# Side chains and backbones in a nanobody against a peptidase M15A domain

A lone proline sits in the loops of this site, with asparagines and a glutamate close by and helices bearing leucines and more glutamates alongside. The target is a peptidase M15A C-terminal domain-containing protein, possibly just one domain of it, and the binder is a nanobody. All structures and effects on binding here were computed, not measured.

Target sequence: MKKYKNFKSSEFDSPDLPGSGENMKDEFMELLQEARNIAGVPFRITSGFRTQAYHDDLSRRGYKTSKSRSAHQDGYAADIHCSDTKTRWIMINAFLLAGFNRIGIGTNFIHIDNAPNKTENRIWTY

Starting nanobody: QVQLVESGGGLVQVGGSLRLSCVVSGSVSRLNNMGWYRQAPGKRREMVADILMGIYPVYAGSVKGRFTISRDNAKKTSYLQMNNVKPEDTGVYYCRLASRGLYWGQGTQVTVSS

This is the structural model for those sequences.
């Protein structure tokens, strides 16, 4: 992973594997940094890279997870904290302008990814 | 080895027209946002036009109704048709590809003479 102005690789670590945030793809991180520049607000990463073990643990605890390989497991996804309507608009606008076209909307977070093997141009809710 | 090459810049009279082209070369897996940005001397770079999600054209307010963005996916080419140009349109115009990675062209100068 390259160096980015507003992000350190440790912010993207799988909780079970310190240092794993270095597995984030630069093809994703370049767009994330551009989105950060456009938005002009801090991005708090609530999930980045995920090991298979951590992804399976989320399923076991009742969180909605994909049965197929998650974009988080390949370093093409991040979840960003977001719980208010104004910030949500700012972030979605920035993500679209930065080139993201896969966006998942949760109550207190936004998921973005540019996974190469998933259906493009999708916005969904959790 | 993705490269973006702009062409079509130059000198144009106020009220005239100019067409910019940007060709993407190299291995690129997606052509999502292909857009045009500009920078006047002493000013920040600003969006002129973009195609969100590869489908939805958006424009800066200052160029809406005068400029048209389009693209030819088979040729991997973006176009900016600039009509009724004004002196404030003077600047360096950059092609941007935002897809799997962020790529910029080298820029092409547009100078609007009165």

Numbering runs sequentially along each chain, with no antibody scheme. Replacements always refer to the binder, and each mutant was built on and compared with the baseline, the best design up to that point.

At the start, the binder's R30 in CDR1 formed a salt bridge with target E120, while its N33 hydrogen-bonded to the backbone of target L96 and L97. In CDR2, L52 and M53 lay against target L96. In CDR3, R96 and R100 paired with target E34 and E27, respectively.

## 1. L52→T/A98→K

Predicted affinity was far lower. Binder L52 had rested on target L96 and L97, and binder A98, in CDR3, had grazed target L31, A98 and G99. The mutant could not be docked reliably. Threonine offers less greasy surface and lysine brings bulk and charge to a nonpolar spot, so either could be responsible.

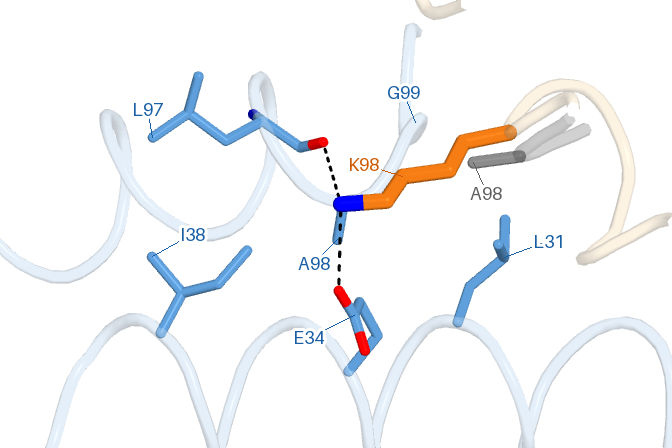
Binder A98→K near target L31, L97, A98 and G99, with the old side chain gray, the new one orange and target residues blue. In every panel, a dashed line is a polar contact in that particular model; the discussion ignores those that don't recur across predictions.

## 2. L31→H/S99→G

This pair gave higher predicted affinity and became the baseline. In CDR1, binder L31 had made no lasting contact. H31 lay against target E120 and N121, hydrogen-bonded to N121 and reached target N101 through its backbone, plausibly because a polar ring suits this polar loop. In CDR3, binder S99 had only brushed the target, whereas G99 formed a backbone hydrogen bond to target N114.

Nearby, binder R30 lost its salt bridge to target E120, and binder S29 gained a hydrogen bond there. This mutant alone could not divide the credit between the replacements.

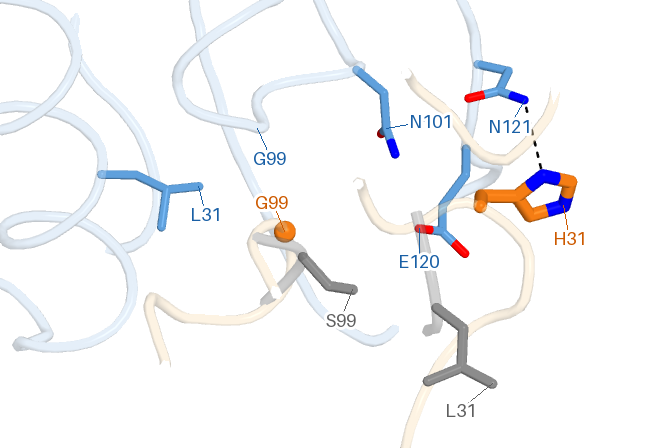
Binder L31→H/S99→G near target L31, G99, N101, E120 and N121, with the old binder laid onto the new pose.

## 3. G99→L

Leucine lowered predicted affinity sharply. Binder G99 had bonded to target N114 through its backbone, and with leucine no convincing complex emerged. A large side chain may keep the loop from approaching so closely.

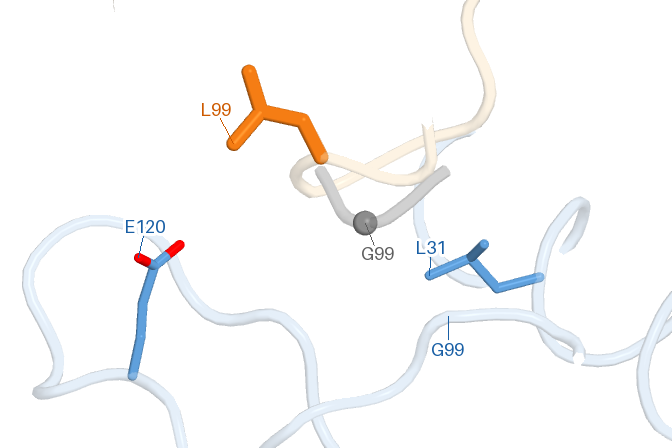
Binder G99→L with target L31, G99 and E120.

## 4. S29→A/L102→G

The mutant's predicted affinity fell far below the baseline's. Alanine removed the hydroxyl that linked binder S29 to target E120. Glycine removed a CDR3 side chain that had lightly touched target E30, L31 and E34, and may have loosened the loop. No dependable pose remained, and the two effects could not be separated.

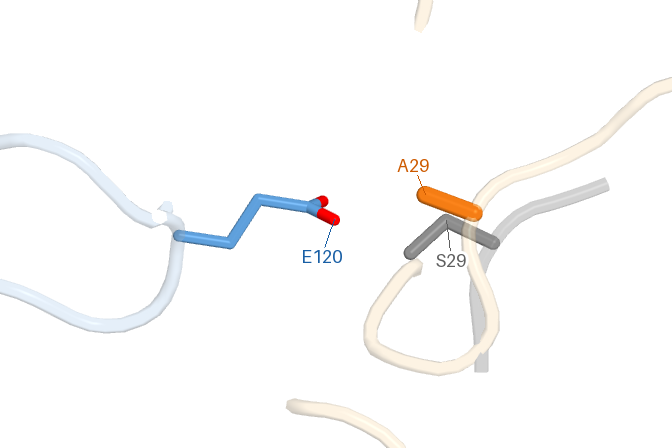
Binder S29→A beside target E120, with the mutant laid onto the earlier design's pose.

## 5. G99→S

Restoring the original serine made predicted affinity much lower. The arrangement in which binder G99 bonded to target N114 gave way to an uncertain one. Serine had been tolerated in the starting design, so the glycine seemed to matter specifically alongside binder H31, perhaps by providing room or a backbone shape that this pairing needs.

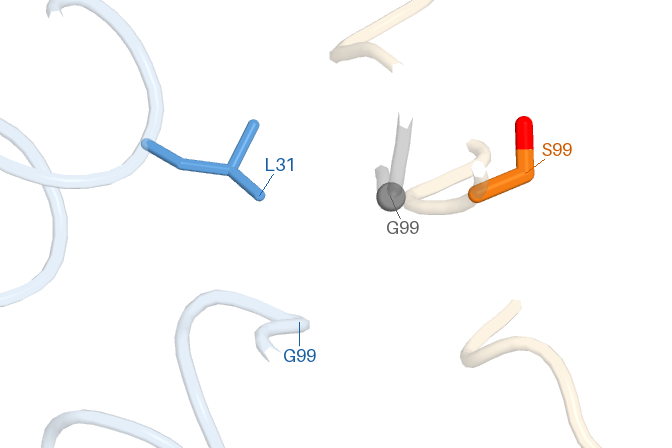
Binder G99→S with target L31 and G99.

## 6. G99→T

With threonine, predicted affinity was again far lower. The model found no trustworthy complex in place of the one with the bond from binder G99 to target N114. Branching next to the backbone probably aggravates any crowding or strain that serine causes.

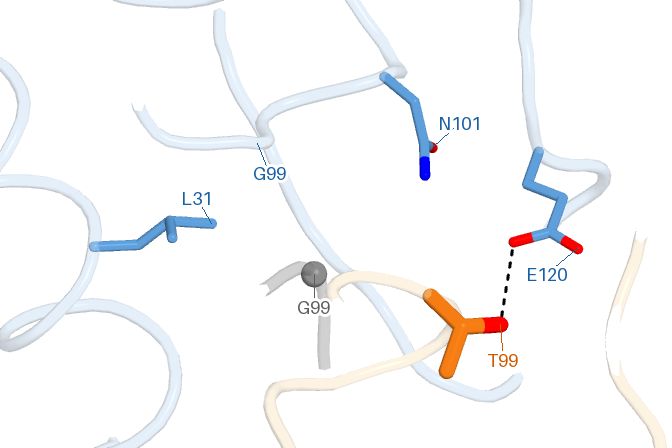
Binder G99→T with target L31, G99, N101 and E120.

## 7. A98→P

Proline brought lower predicted affinity. Binder A98 had skimmed target A98 and G99, and P98 made fuller contact with target L31 and G99. But CDR1 rearranged: H31 lost its contact with target E120 and its hydrogen bond to target N121, S29 switched from E120 to N121, and N32 gained bonds to target N101 and E120. The rigid ring may have improved local packing at the expense of the neighboring loop's fit.

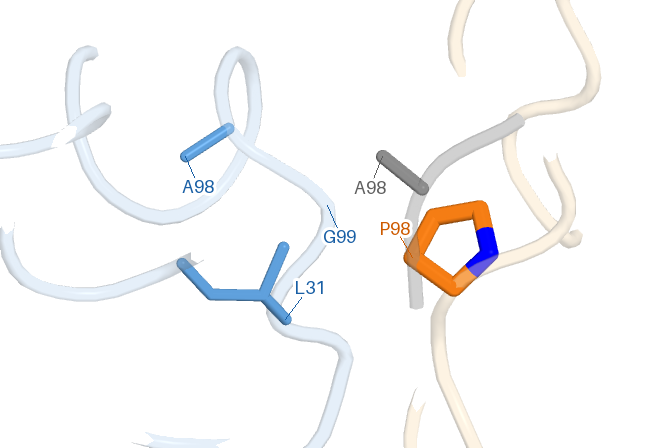
Binder A98→P with target L31, A98 and G99.

## 8. G99→M

Predicted affinity dropped steeply with methionine. Where binder G99 had reached target N114, M99 yielded no credible pose. Even a flexible, unbranched side chain was not accommodated, suggesting that the trouble was having a side chain at all.

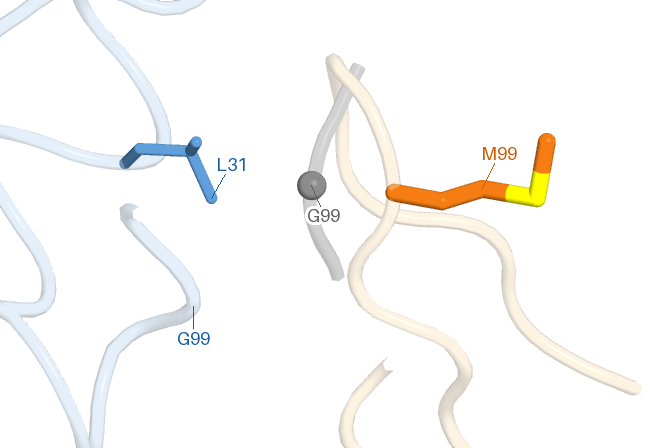
Binder G99→M with target L31 and G99.

## 9. N33→V/A98→W

Together these gave much lower predicted affinity, and the nanobody's placement became uncertain. Valine cannot make the side-chain hydrogen bond that binder N33 had offered to the backbone of target L96. Tryptophan may also be too large where alanine had just reached target A98 and G99.

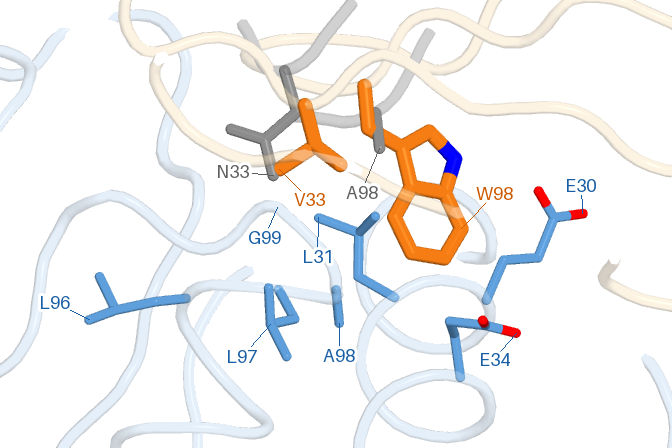
Binder N33→V/A98→W with target E30, L31, E34 and L96 through G99.

## 10. L102→P

The result was far lower predicted affinity. Binder L102 had only light contact with target E30, L31 and E34, yet proline left no reliable complex. It lacks a backbone NH and restricts the chain, so it may have distorted CDR3.

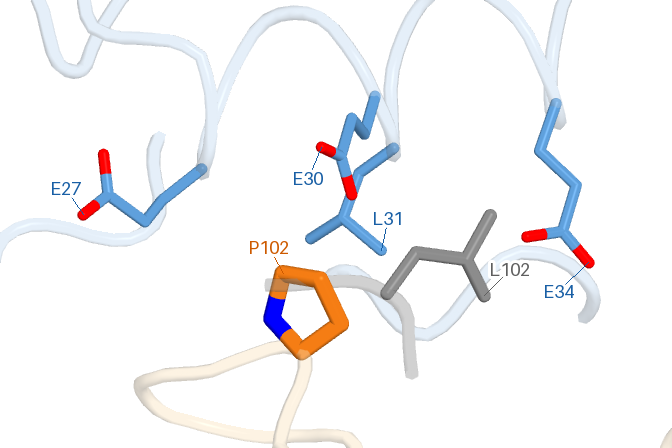
Binder L102→P with target E27, E30, L31 and E34.

## 11. N33→D/G99→R

Predicted affinity was much lower, with no well-defined pose. Binder N33 and G99 had bonded to target L96 and N114, respectively. Aspartate cannot donate a hydrogen bond to a backbone carbonyl, but the other replacements of G99 suggested that arginine alone could explain the loss.

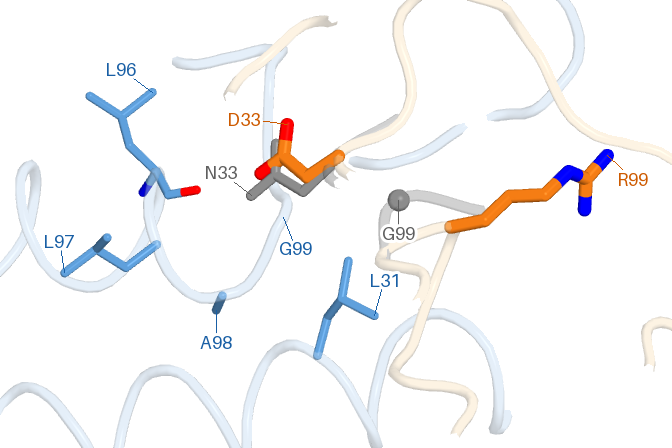
Binder N33→D/G99→R near target L31 and L96 through G99, with the mutant laid onto the earlier design's pose.

## 12. N32→F/A98→E

This combination pushed predicted affinity far lower. Binder N32, in CDR1, had been at the fringe of target E120, and binder A98 had grazed target A98 and G99. The mutant had no dependable placement. Either an aromatic ring beside a glutamate or a new charge against a nonpolar patch might have been at fault.

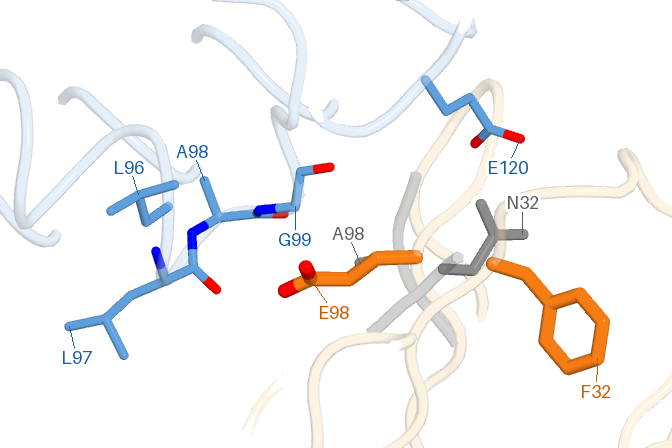
Binder N32→F/A98→E near target L96 through G99 and E120, with the mutant laid onto the earlier design's pose.

## 13. I55→Y

Tyrosine gave higher predicted affinity and was carried forward. Like the isoleucine before it, this CDR2 residue scarcely met target N121. Over in CDR3, R100 gained a hydrogen bond to the backbone of target N114. The effect may have been indirect, since the tyrosine's own contacts did not explain it.

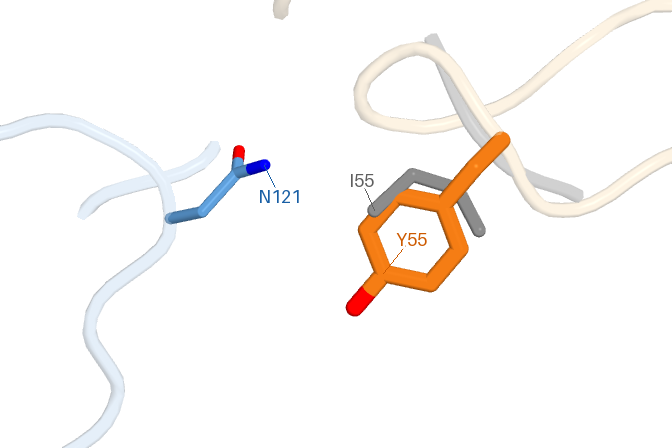
Binder I55→Y beside target N121.

## 14. L102→D

Predicted affinity came out lower. In this baseline, binder L102 lay against target E34, while D102 sat against target L31 instead. Binder R96 lost its salt bridge to E34, though it gained a bond to the backbone of target A98, and binder R100 lost its hydrogen bonds to target N114. A negative charge near a glutamate-rich helix plausibly displaced CDR3.

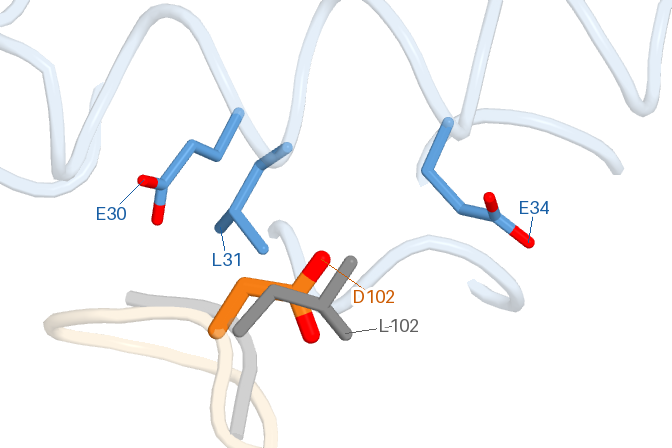
Binder L102→D with target E30, L31 and E34.

## 15. M53→G

Removing this CDR2 side chain made predicted affinity higher, and the mutant became the baseline. Binder M53 had leaned on target L96, N101 and N121. G53 gave up that packing but kept the backbone hydrogen bond to N121, and binder L102 gained a backbone bond to target E30. Shedding bulk may have let the nanobody settle more comfortably.

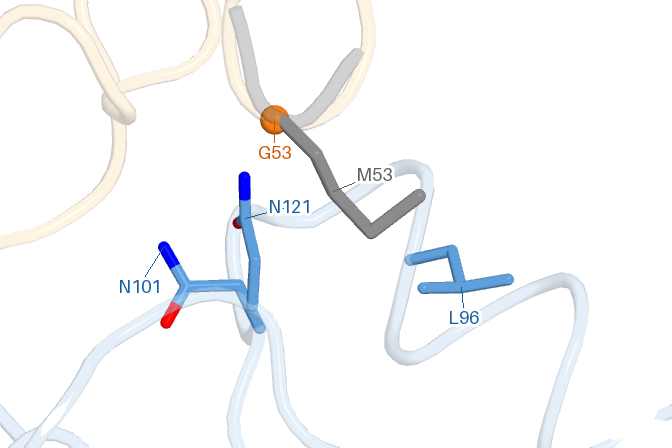
Binder M53→G with target L96, N101 and N121.

## 16. H31→I/G53→F

The pair had far lower predicted affinity. Binder I31 kept none of histidine's contacts with target N101, E120 and N121. Binder F53 pressed against target L96 and N101 but lost the backbone bond to N121. The binder's R30 regained its salt bridge to target E120 and bonded to the backbone of target N114 and A115, while its S29 and R100 lost their bonds to E120 and N114, respectively. Nonpolar packing seemed a poor exchange for the polar network, though neither replacement was tested alone.

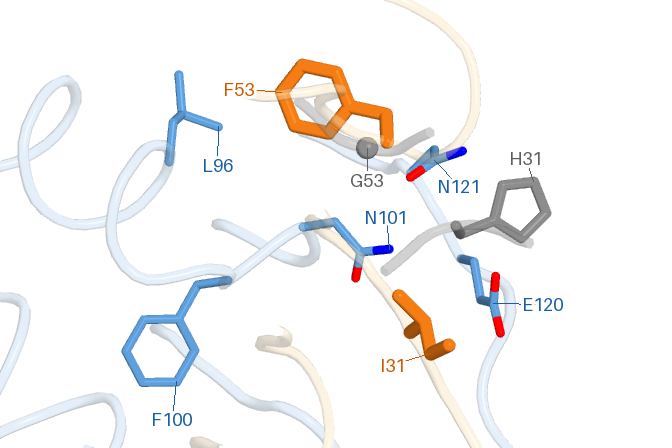
Binder H31→I/G53→F with target L96, F100, N101, E120 and N121.

## 17. N33→T

Threonine left predicted affinity lower. Binder N33 had hydrogen-bonded to the backbone of target L96, whereas T33 made only glancing contact with target L96 and G99. Its shorter side chain probably could not reach far enough to make the bond.

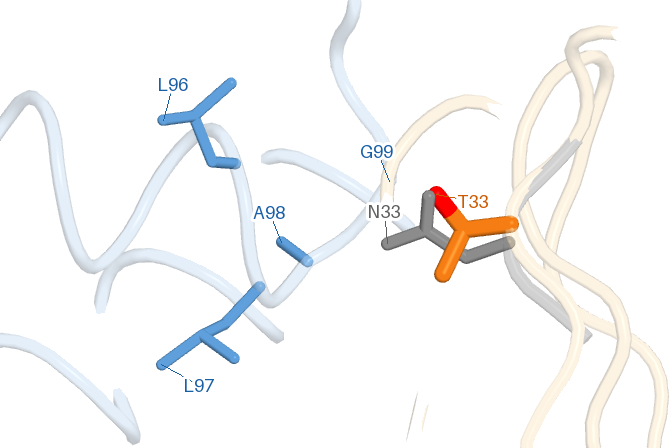
Binder N33→T with target L96, L97, A98 and G99.

## 18. V28→I

Predicted affinity was essentially unchanged, and valine stayed. Neither residue at this CDR1 position made lasting contact with the target, so an extra carbon probably had little to act on.

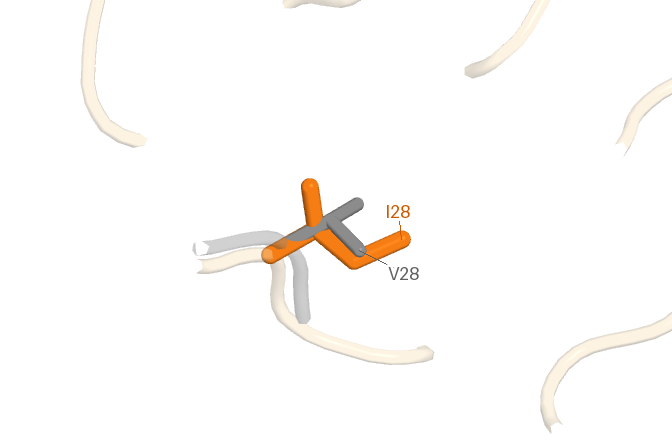
Binder V28→I, with no target residue close enough to be drawn.

## The resulting design

The best design was mutant 15, carrying L31→H/M53→G/I55→Y/S99→G. Its predicted affinity was far higher than the starting nanobody's, and its interface was modelled with confidence.

Final nanobody: QVQLVESGGGLVQVGGSLRLSCVVSGSVSRHNNMGWYRQAPGKRREMVADILGGYYPVYAGSVKGRFTISRDNAKKTSYLQMNNVKPEDTGVYYCRLAGRGLYWGQGTQVTVSS

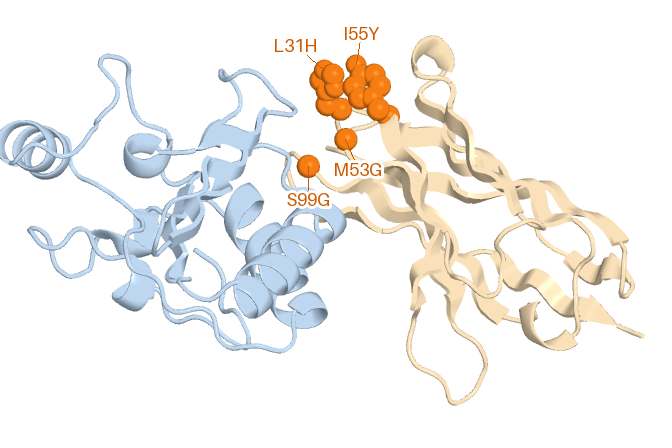
The whole final complex, with the target pale blue, the binder pale orange and side chains that differ from the start as orange spheres.

## What the predictions favor

Against the target's polar loops, the predictions favored hydrogen bonds and little bulk. The binder's H31 engaged target N101, E120 and N121, with its S29 also bonding to E120, although neither was tested in isolation. Glycines at binder positions 53 and 99 bonded through their backbones to target N121 and N114, respectively. Binder R100 also held N114 and lay against the site's proline, P116. Tyrosine was preferred to isoleucine at binder position 55, for unclear reasons.

Against the helices, the favored binder kept N33 to reach the backbone of target L96, and a nonpolar L52 over target L96 and L97. It paired its R96 with target E34, had its L102 beside that glutamate, and retained a small alanine at position 98.

The clearest things to avoid in the binder were a side chain at 99 once H31 was present, proline at 98 or 102, aspartate at 102 and threonine at 33. Large or charged residues at 98 were also suspect, though they were only tried alongside other replacements.